# Substitutions in a minibinder against a Wallemia uS7 domain protein

The target was the small ribosomal subunit protein uS7 domain-containing protein from Wallemia.

Target sequence: MRDGKKARAESHLNKTLTEMRSLTANSTEPVSLLRNAIAMAAPSFRLSSSKRNNKVLHTPLALNERQRIRLGFHALMKASDKRNEKFLHHRLAREVLAILEQQSDVLKRKEEIHKSGAINRANLVQAMMRR

Starting binder sequence: DELEEADEETKELVKMMMEGKPEAVKKFVEKLDKEIAELKAAPSDSPIEKELVIEIKKFMKALGIVWLEMVEEEEAEQ

Structure prediction before any mutation:
């Protein structure tokens, strides 16, 4: 049964330490968790804009594994810069955790890119074929 | 203080990565190993802060390793 009167037992330092330990709990595992988060943040393709028949077309271009990891890494860095935590290590750790928990805006942006790719493909198919 | 120093170290590491300096990142990762060992061996007036700094340095090391693997894979595939 909790005392409940003071939240000092849940001090900010202990909460931050617990979050950091979830990423570093074993020296051999933090690298795997980071690779996973970066892979989750990476889209499967990028959109290339081109002009054809006076229309702007967004063509999905496939990415190899190396390109995906690079883009995922940059997405992580960019998203962490938007966070409000005072220290950079804290912003990065929070963003990694958010990605792993599937709560990050990076994943929403990835979904938007995938939706745009699907819409562009579907629009082309629909224009050529009457349903 | 020690958290402010860890913040500056993290910024320095990220800067080296963004500037594409793999040799500097390798040296930084090696430095982190040494600093972690020194922190574990040294007594501290603030055990919770000491443990937090150690975990921060472990996180920075892991970040550098993942980045270096990405860079080295690119070089090997050329």
């Amino acid at each position: 049964m909790r005392d409940g009167k003071k939240a000092r037992a849940e001090s900010h330092l202990n909460k931050t330490l617990t979050e950091m330990r979830s990423l570093t709990a074993n020296s051999t595992e933090p690298v795997s968790l980071l690779r996973n988060a970066i892979a989750m943040a990476a889209p499967s393709f990028r959109l290339s804009s081109s002009k054809r028949n006076n229309k702007v077309l967004h063509t999905p271009l496939a990415l190899n594994e190396r390109q995906r990891i690079r883009l995922g890494f940059h997405a992580l860095m960019k998203a962490s810069d938007k966070r409000n935590e005072k220290f950079l290590h804290h912003r990065l750790a929070r963003e990694v955790l958010a990605i792993l928990e599937q709560q990050s805006d990076v994943l929403k942006r990835k979904e938007e890119i995938h939706k745009s790719g699907a819409i562009n493909r579907a629009n082309l198919v629909q224009a050529m074929m009457r349903r | 203080d020690e958290l402010e120093e860890a913040d500056e170290e993290t910024k320095e590491l990220v800067k080296m990565m963004m500037e594409g300096k793999p040799e500097a990142v390798k040296k930084f990762v090696e430095k982190l190993d040494k600093e972690i060992a020194e922190l574990k061996a040294a007594p501290s007036d603030s055990p919770i802060e000491k443990e937090l700094v150690i975990e921060i340095k472990k996180f920075m090391k892991a970040l550098g390793i993942v980045w270096l693997e990405m860079v080295e894979e690119e070089e090997a595939e050329q």

Nothing here was measured; all structures and binding outcomes were computed predictions.

## T10I, L63I and E74Q

Against the starting design, T10I, L63I and E74Q were predicted to make a far poorer binder. Binder Thr10 had rested against target Leu88 and His89, Leu63 against Leu34, and Glu74 had formed salt bridges with Arg66 and Arg70. The mutant could not be placed reliably, leaving the cause unresolved, and the starting design remained the incumbent.

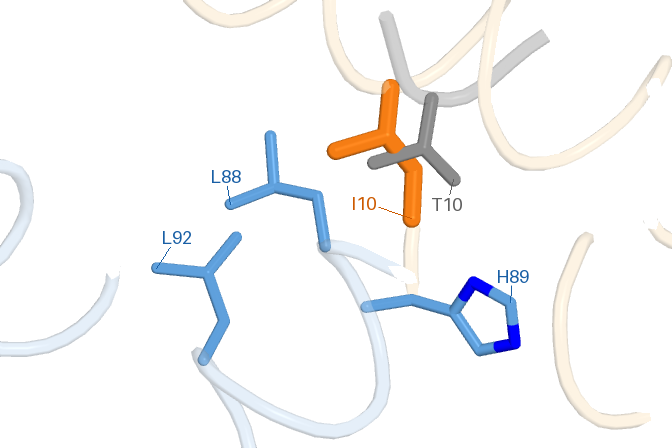
T10I near target Leu88, His89 and Leu92, with the old side chain gray, the new one orange and target residues blue. Here and below, any dashes link polar atoms that lie close in one sampled model; the text goes by what most predictions agree on, which may be fewer bonds.

## L52I, F59P and E74D

Per the model, L52I, F59P and E74D probably lowered affinity sharply. Binder Phe59 had filled a hydrophobic pocket lined by target Met20, Leu23, Leu34, Leu92, Ala93 and Val96, while Leu52 covered Thr16, Leu17 and Met20. No dependable complex emerged. Proline plausibly both emptied the pocket and distorted the binder's third helix.

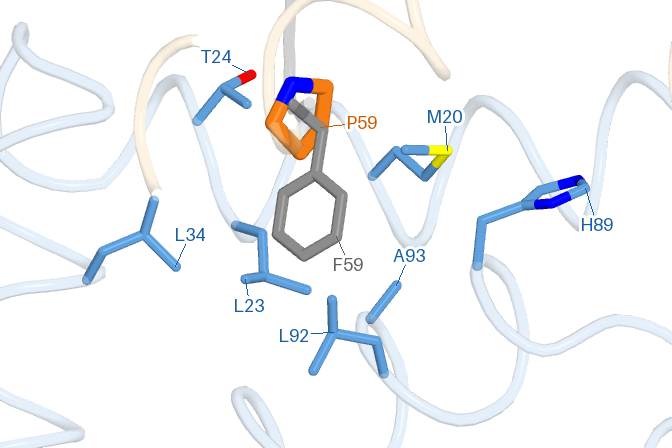
F59P among target Met20, Leu23, Leu34 and Leu92.

## E4K, I56M and E73A

Following E4K, I56M and E73A, the binder was expected to bind far less tightly. Its Glu4 had paired with target Lys86, Ile56 had contacted His89, and Glu73 had only grazed Arg66. The mutant's placement was uncertain, but turning a salt bridge into facing lysines may have contributed.

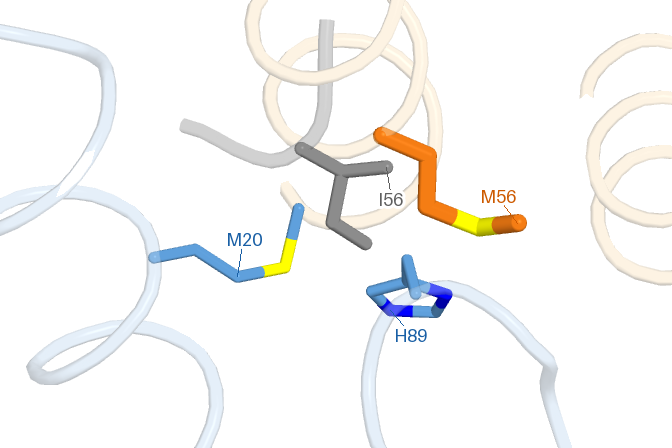
I56M beside target Met20 and His89.

## V14A, E55M and F59H

Modeling suggested that V14A, E55M and F59H cost much of the affinity. Binder Val14 had contacted target Met77 and Leu88, and Glu55 had hydrogen-bonded to Thr24. No clear binding mode remained. Methionine would likely forfeit that bond, and histidine seemed too polar for the pocket around binder position 59.

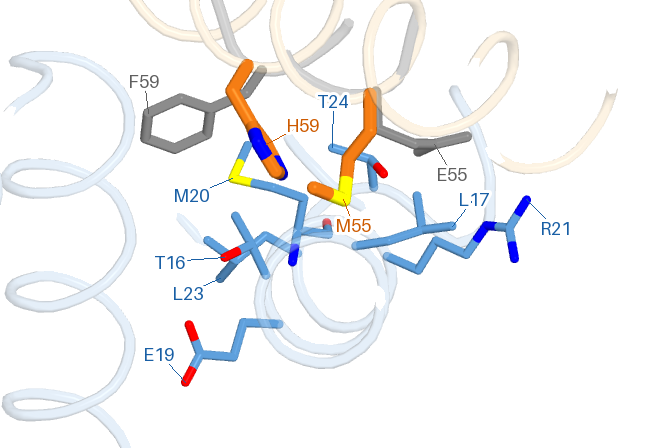
F59H and E55M, overlaid on the incumbent's pose, near target Leu17, Met20, Arg21 and Thr24.

## M17Q, L63W and I65L

Against the incumbent, M17Q, L63W and I65L were predicted to leave a much poorer binder. Binder Met17, Leu63 and Ile65 had made nonpolar contacts with target Phe73, Leu34 and Val31, respectively. Tryptophan may have crowded this surface and glutamine matched it poorly, though there was no trustworthy complex to check.

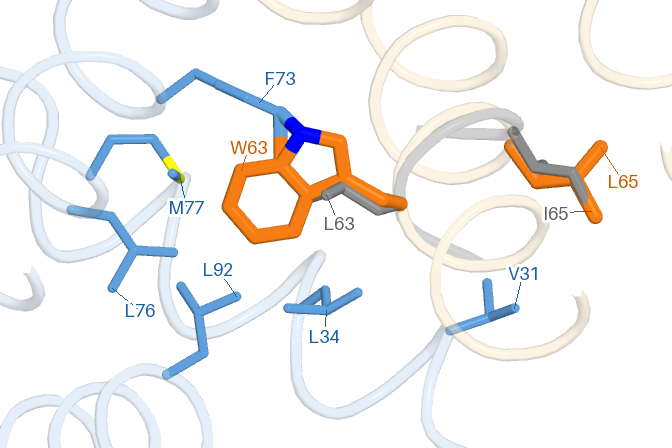
L63W and I65L near target Val31, Leu34 and Phe73.

## E4T, D7W and W67E

Per the model, E4T, D7W and W67E probably reduced affinity greatly. Binder Asp7 had lain against target Phe87 and hydrogen-bonded to the Leu88 backbone, while Trp67 met Phe73. The mutant found no convincing position. Tryptophan cannot accept a hydrogen bond as aspartate does, and threonine could not preserve the salt bridge to target Lys86; either might have mattered.

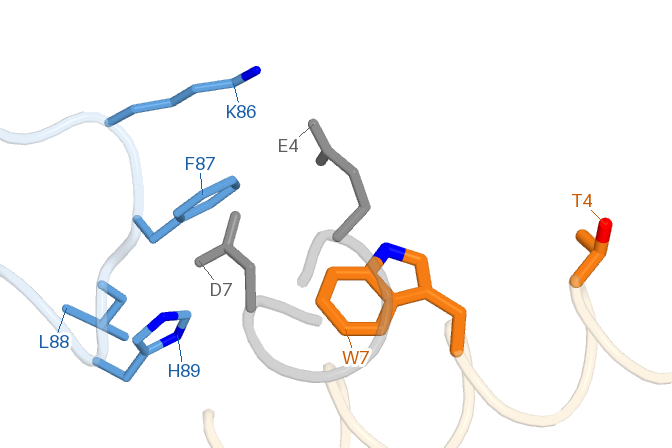
D7W and E4T, overlaid on the incumbent's pose, beside target Lys86, Phe87 and Leu88.

## I48E, V66Q and E74L

With I48E, V66Q and E74L, the binder was expected to hold the target far more weakly. Its Ile48 had leaned on target Leu13 and Asn14, and Val66 on Val31 and Arg35. The new contacts were unresolved, but burying polar groups at these formerly aliphatic positions was a plausible penalty.

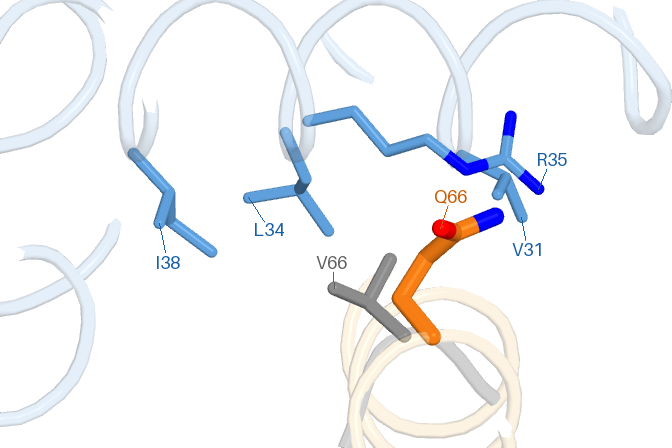
V66Q, overlaid on the incumbent's pose, near target Val31, Leu34, Arg35 and Ile38.

## E4D, V14N and I65V

Modeling suggested a large loss of affinity upon E4D, V14N and I65V. Binder positions 4 and 65 kept their chemistry but had less reach toward target Lys86 and Val31. Asparagine at binder position 14 probably suited the greasy target Met77 and Leu88 poorly, although no reliable complex was obtained.

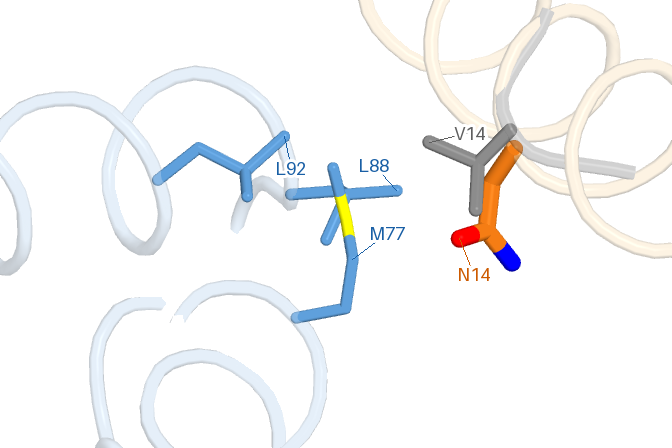
V14N, overlaid on the incumbent's pose, near target Met77, Leu88 and Leu92.

## K11G, F59L and E69L

K11G, F59L and E69L were predicted to give a far poorer binder than the incumbent. Binder Lys11 had lain along target Leu88, and Glu69 had paired with Arg35. The mutant had no well-defined placement. Glycine may have loosened the binder's first helix, while Leu59 perhaps underfilled the pocket and Leu69 offered no charge.

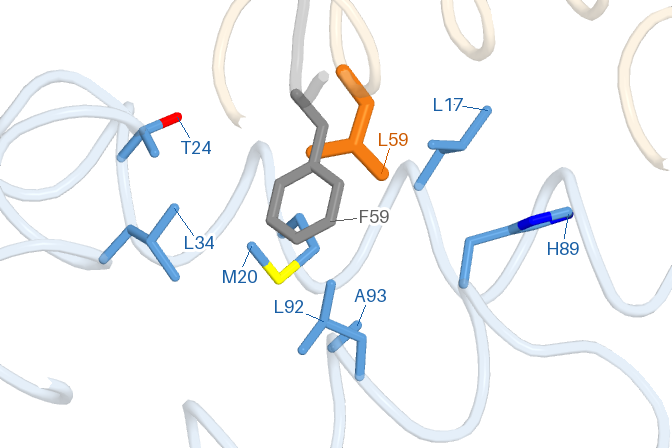
F59L among target Met20, Leu34, Leu92 and Ala93.

## K27R, E55Q and E74A

Per the model, K27R, E55Q and E74A probably boosted affinity, and this mutant became the incumbent. Binder Gln55 kept glutamate's contacts with target Leu17 and Arg21 and its hydrogen bond to Thr24. Binder Ala74 still touched target Arg66 but gave up the salt bridges, so those appeared dispensable. Position 27, in the binder's second helix, had no persistent target contact before or after.

Elsewhere, binder Glu73 gained a salt bridge to target Arg35, Glu51 settled against Arg21, and Ile56 reached Met20. These adjustments may explain the gain, but no single substitution could be credited.

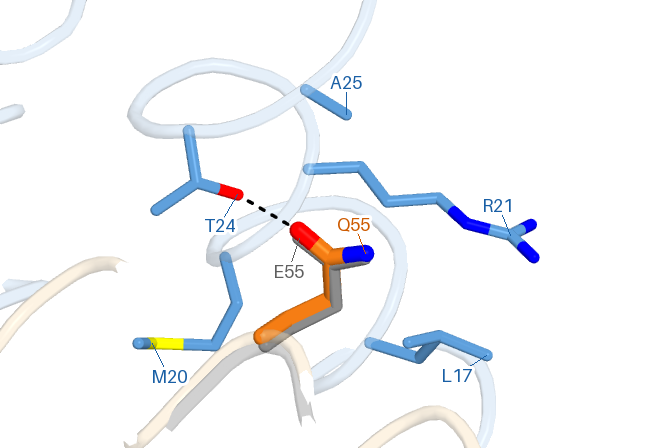
E55Q beside target Leu17, Arg21 and Thr24.

## M18E, Q55Y and E73L

Following M18E, Q55Y and E73L, the binder was expected to bind far less tightly than the new incumbent. Its Met18 had contacted target Phe73 and Met77, whereas Glu18 held neither. Binder Tyr55 lay against target Leu17, Met20 and Thr24 without the hydrogen bond, and Leu73 lost the Arg35 salt bridge, merely brushing Arg66 and Ile69. Binder Glu4 also lost its pairing with target Lys86. New contacts from binder Val66 and Met70 to target Phe73 apparently did not compensate.

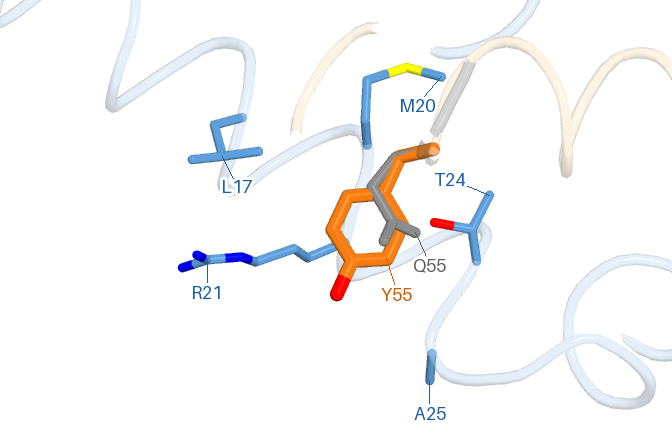
Q55Y beside target Leu17, Met20, Arg21 and Thr24.

## E8R, T10S and V66A

Modeling suggested that the binder gained affinity upon E8R, T10S and V66A, and all three were carried forward. Binder Ala66 retained valine's contacts with target Val31, Leu34 and Arg35, while Ser10 kept Leu88 but released His89. Binder Arg8, like the glutamate before it, made no lasting contact.

Relative to the previous incumbent, binder Val14 picked up target Phe73 and Leu88, and Met70 picked up Ala39. Smaller side chains perhaps let the neighbouring residues seat more closely.

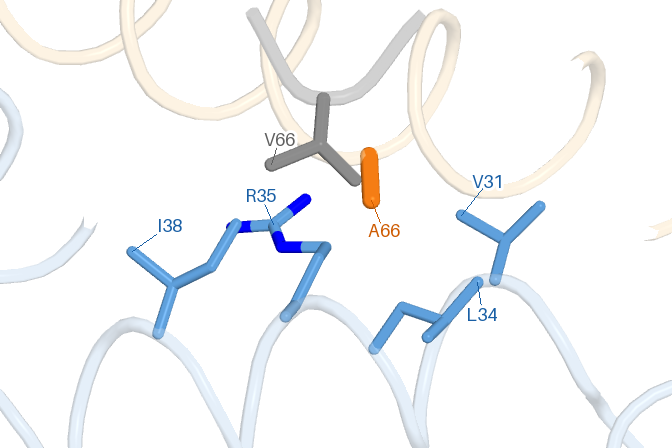
V66A near target Val31, Leu34, Arg35 and Ile38.

## G20K, E69W and A74V

Against this incumbent, G20K, E69W and A74V were predicted to leave a poorer binder. Gly20, in a binder loop, had skimmed target Arg66; lysine there put a positive charge near target Arg70. Binder Trp69 traded the salt bridge with target Arg35 for packing against Val31 and Arg35, and Val74 added Arg66 to alanine's contact with Glu65.

Binder Val14, Met18 and Leu63 meanwhile lost target Leu88, Met77 and Leu34, respectively. Repulsion and peripheral bulk may have loosened the hydrophobic centre.

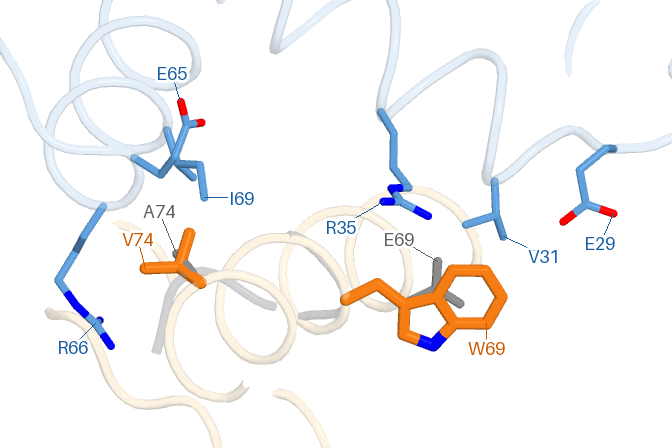
A74V and E69W near target Val31, Arg35, Glu65 and Arg66.

## L52P, Q55S and I56R

Per the model, L52P, Q55S and I56R probably lowered affinity drastically. These binder positions had together covered target Thr16, Leu17, Met20, Arg21, Thr24 and His89, and none kept a stable contact. The binder shifted, its Glu4 leaving target Phe87 and its Ile48 leaving Glu10 and Leu13. A proline within the helix and a charge at a nonpolar position were both likely contributors.

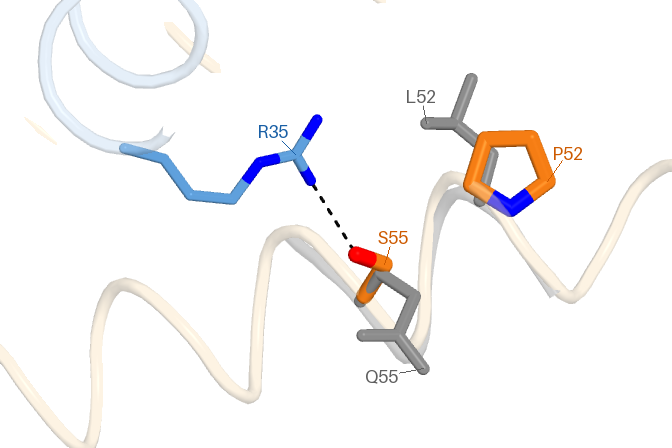
Q55S and L52P, with the incumbent overlaid on the mutant's pose and target Arg35 drawn.

## F59Y, I65N and E69K

After F59Y, I65N and E69K, the binder was expected to bind much less tightly, and its placement was unreliable. Binder Tyr59 would bring a hydroxyl into the hydrophobic pocket, Asn65 an amide against target Val31, and Lys69 a like charge toward target Arg35. Any of these could have contributed.

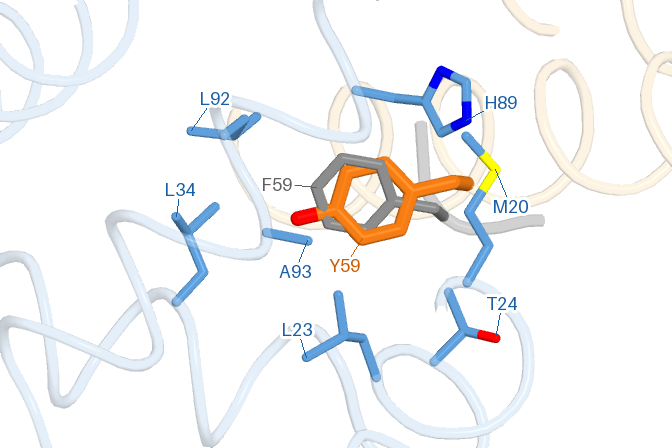
F59Y among target Met20, Leu23, Leu34 and Ala93.

## F59A, W67H and E77N

Modeling suggested that F59A, W67H and E77N caused a large loss of affinity. In the incumbent, binder Trp67 only grazed target Ile69 and Phe73, as Glu77 did Glu65. Vacating the pocket around binder Phe59 therefore seemed the likeliest cause, although the substitution was not isolated and no credible complex emerged.

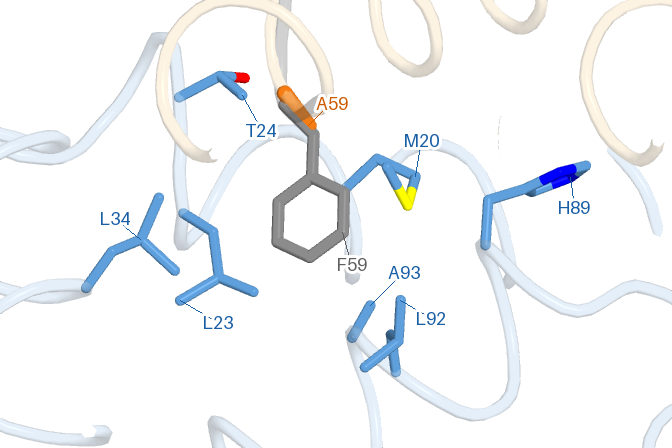
F59A, overlaid on the incumbent's pose, among target Met20, Leu23, Leu34 and Leu92.

## The final design and the target's preferences

The best design overall carried E8R, T10S, K27R, E55Q, V66A and E74A. It had a confidently modelled interface and was predicted to bind better than the starting design.

Final binder sequence: DELEEADRESKELVKMMMEGKPEAVKRFVEKLDKEIAELKAAPSDSPIEKELVIQIKKFMKALGIAWLEMVEEAEAEQ

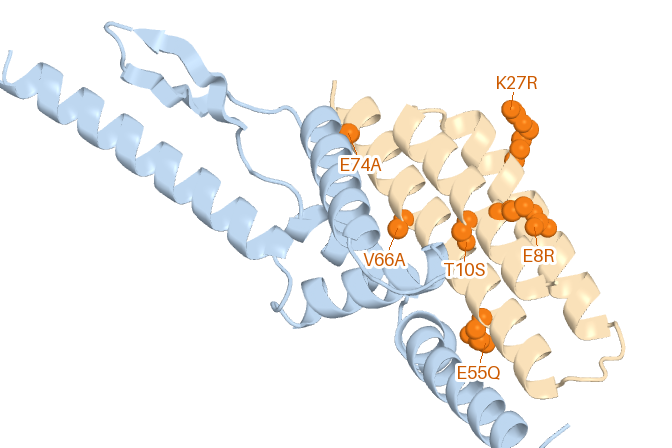
The final complex, with the target pale blue, the binder pale orange and side chains that differ from the start as orange spheres.

Because substitutions always came in groups, the preferences at individual positions remained inferences. On the binder's third helix, the predictions favored Phe59 in the pocket formed by target Met20, Leu23, Leu34, Leu92 and Ala93; mutants containing proline, histidine, leucine, tyrosine or alanine there all fared far worse. They also favored keeping binder Ile48, Leu52, Ile56, Leu63 and Ile65 as nonpolar support, a hydrogen-bonding Gln55 toward target Thr24, and acidic Glu69 and Glu73 toward target Arg35.

On the binder's first helix, they favored hydrophobic Val14, Met17 and Met18 over target Phe73 and Met77, with Glu4 and Asp7 engaging target Lys86 and the Leu88 backbone. Small side chains sufficed at binder positions 10, 66 and 74. The predictions argued against proline or glycine within the contact helices, polar groups on the hydrophobic face, added bulk near target Val31 and Leu34, and positive charges facing target Arg35, Arg70 or Lys86.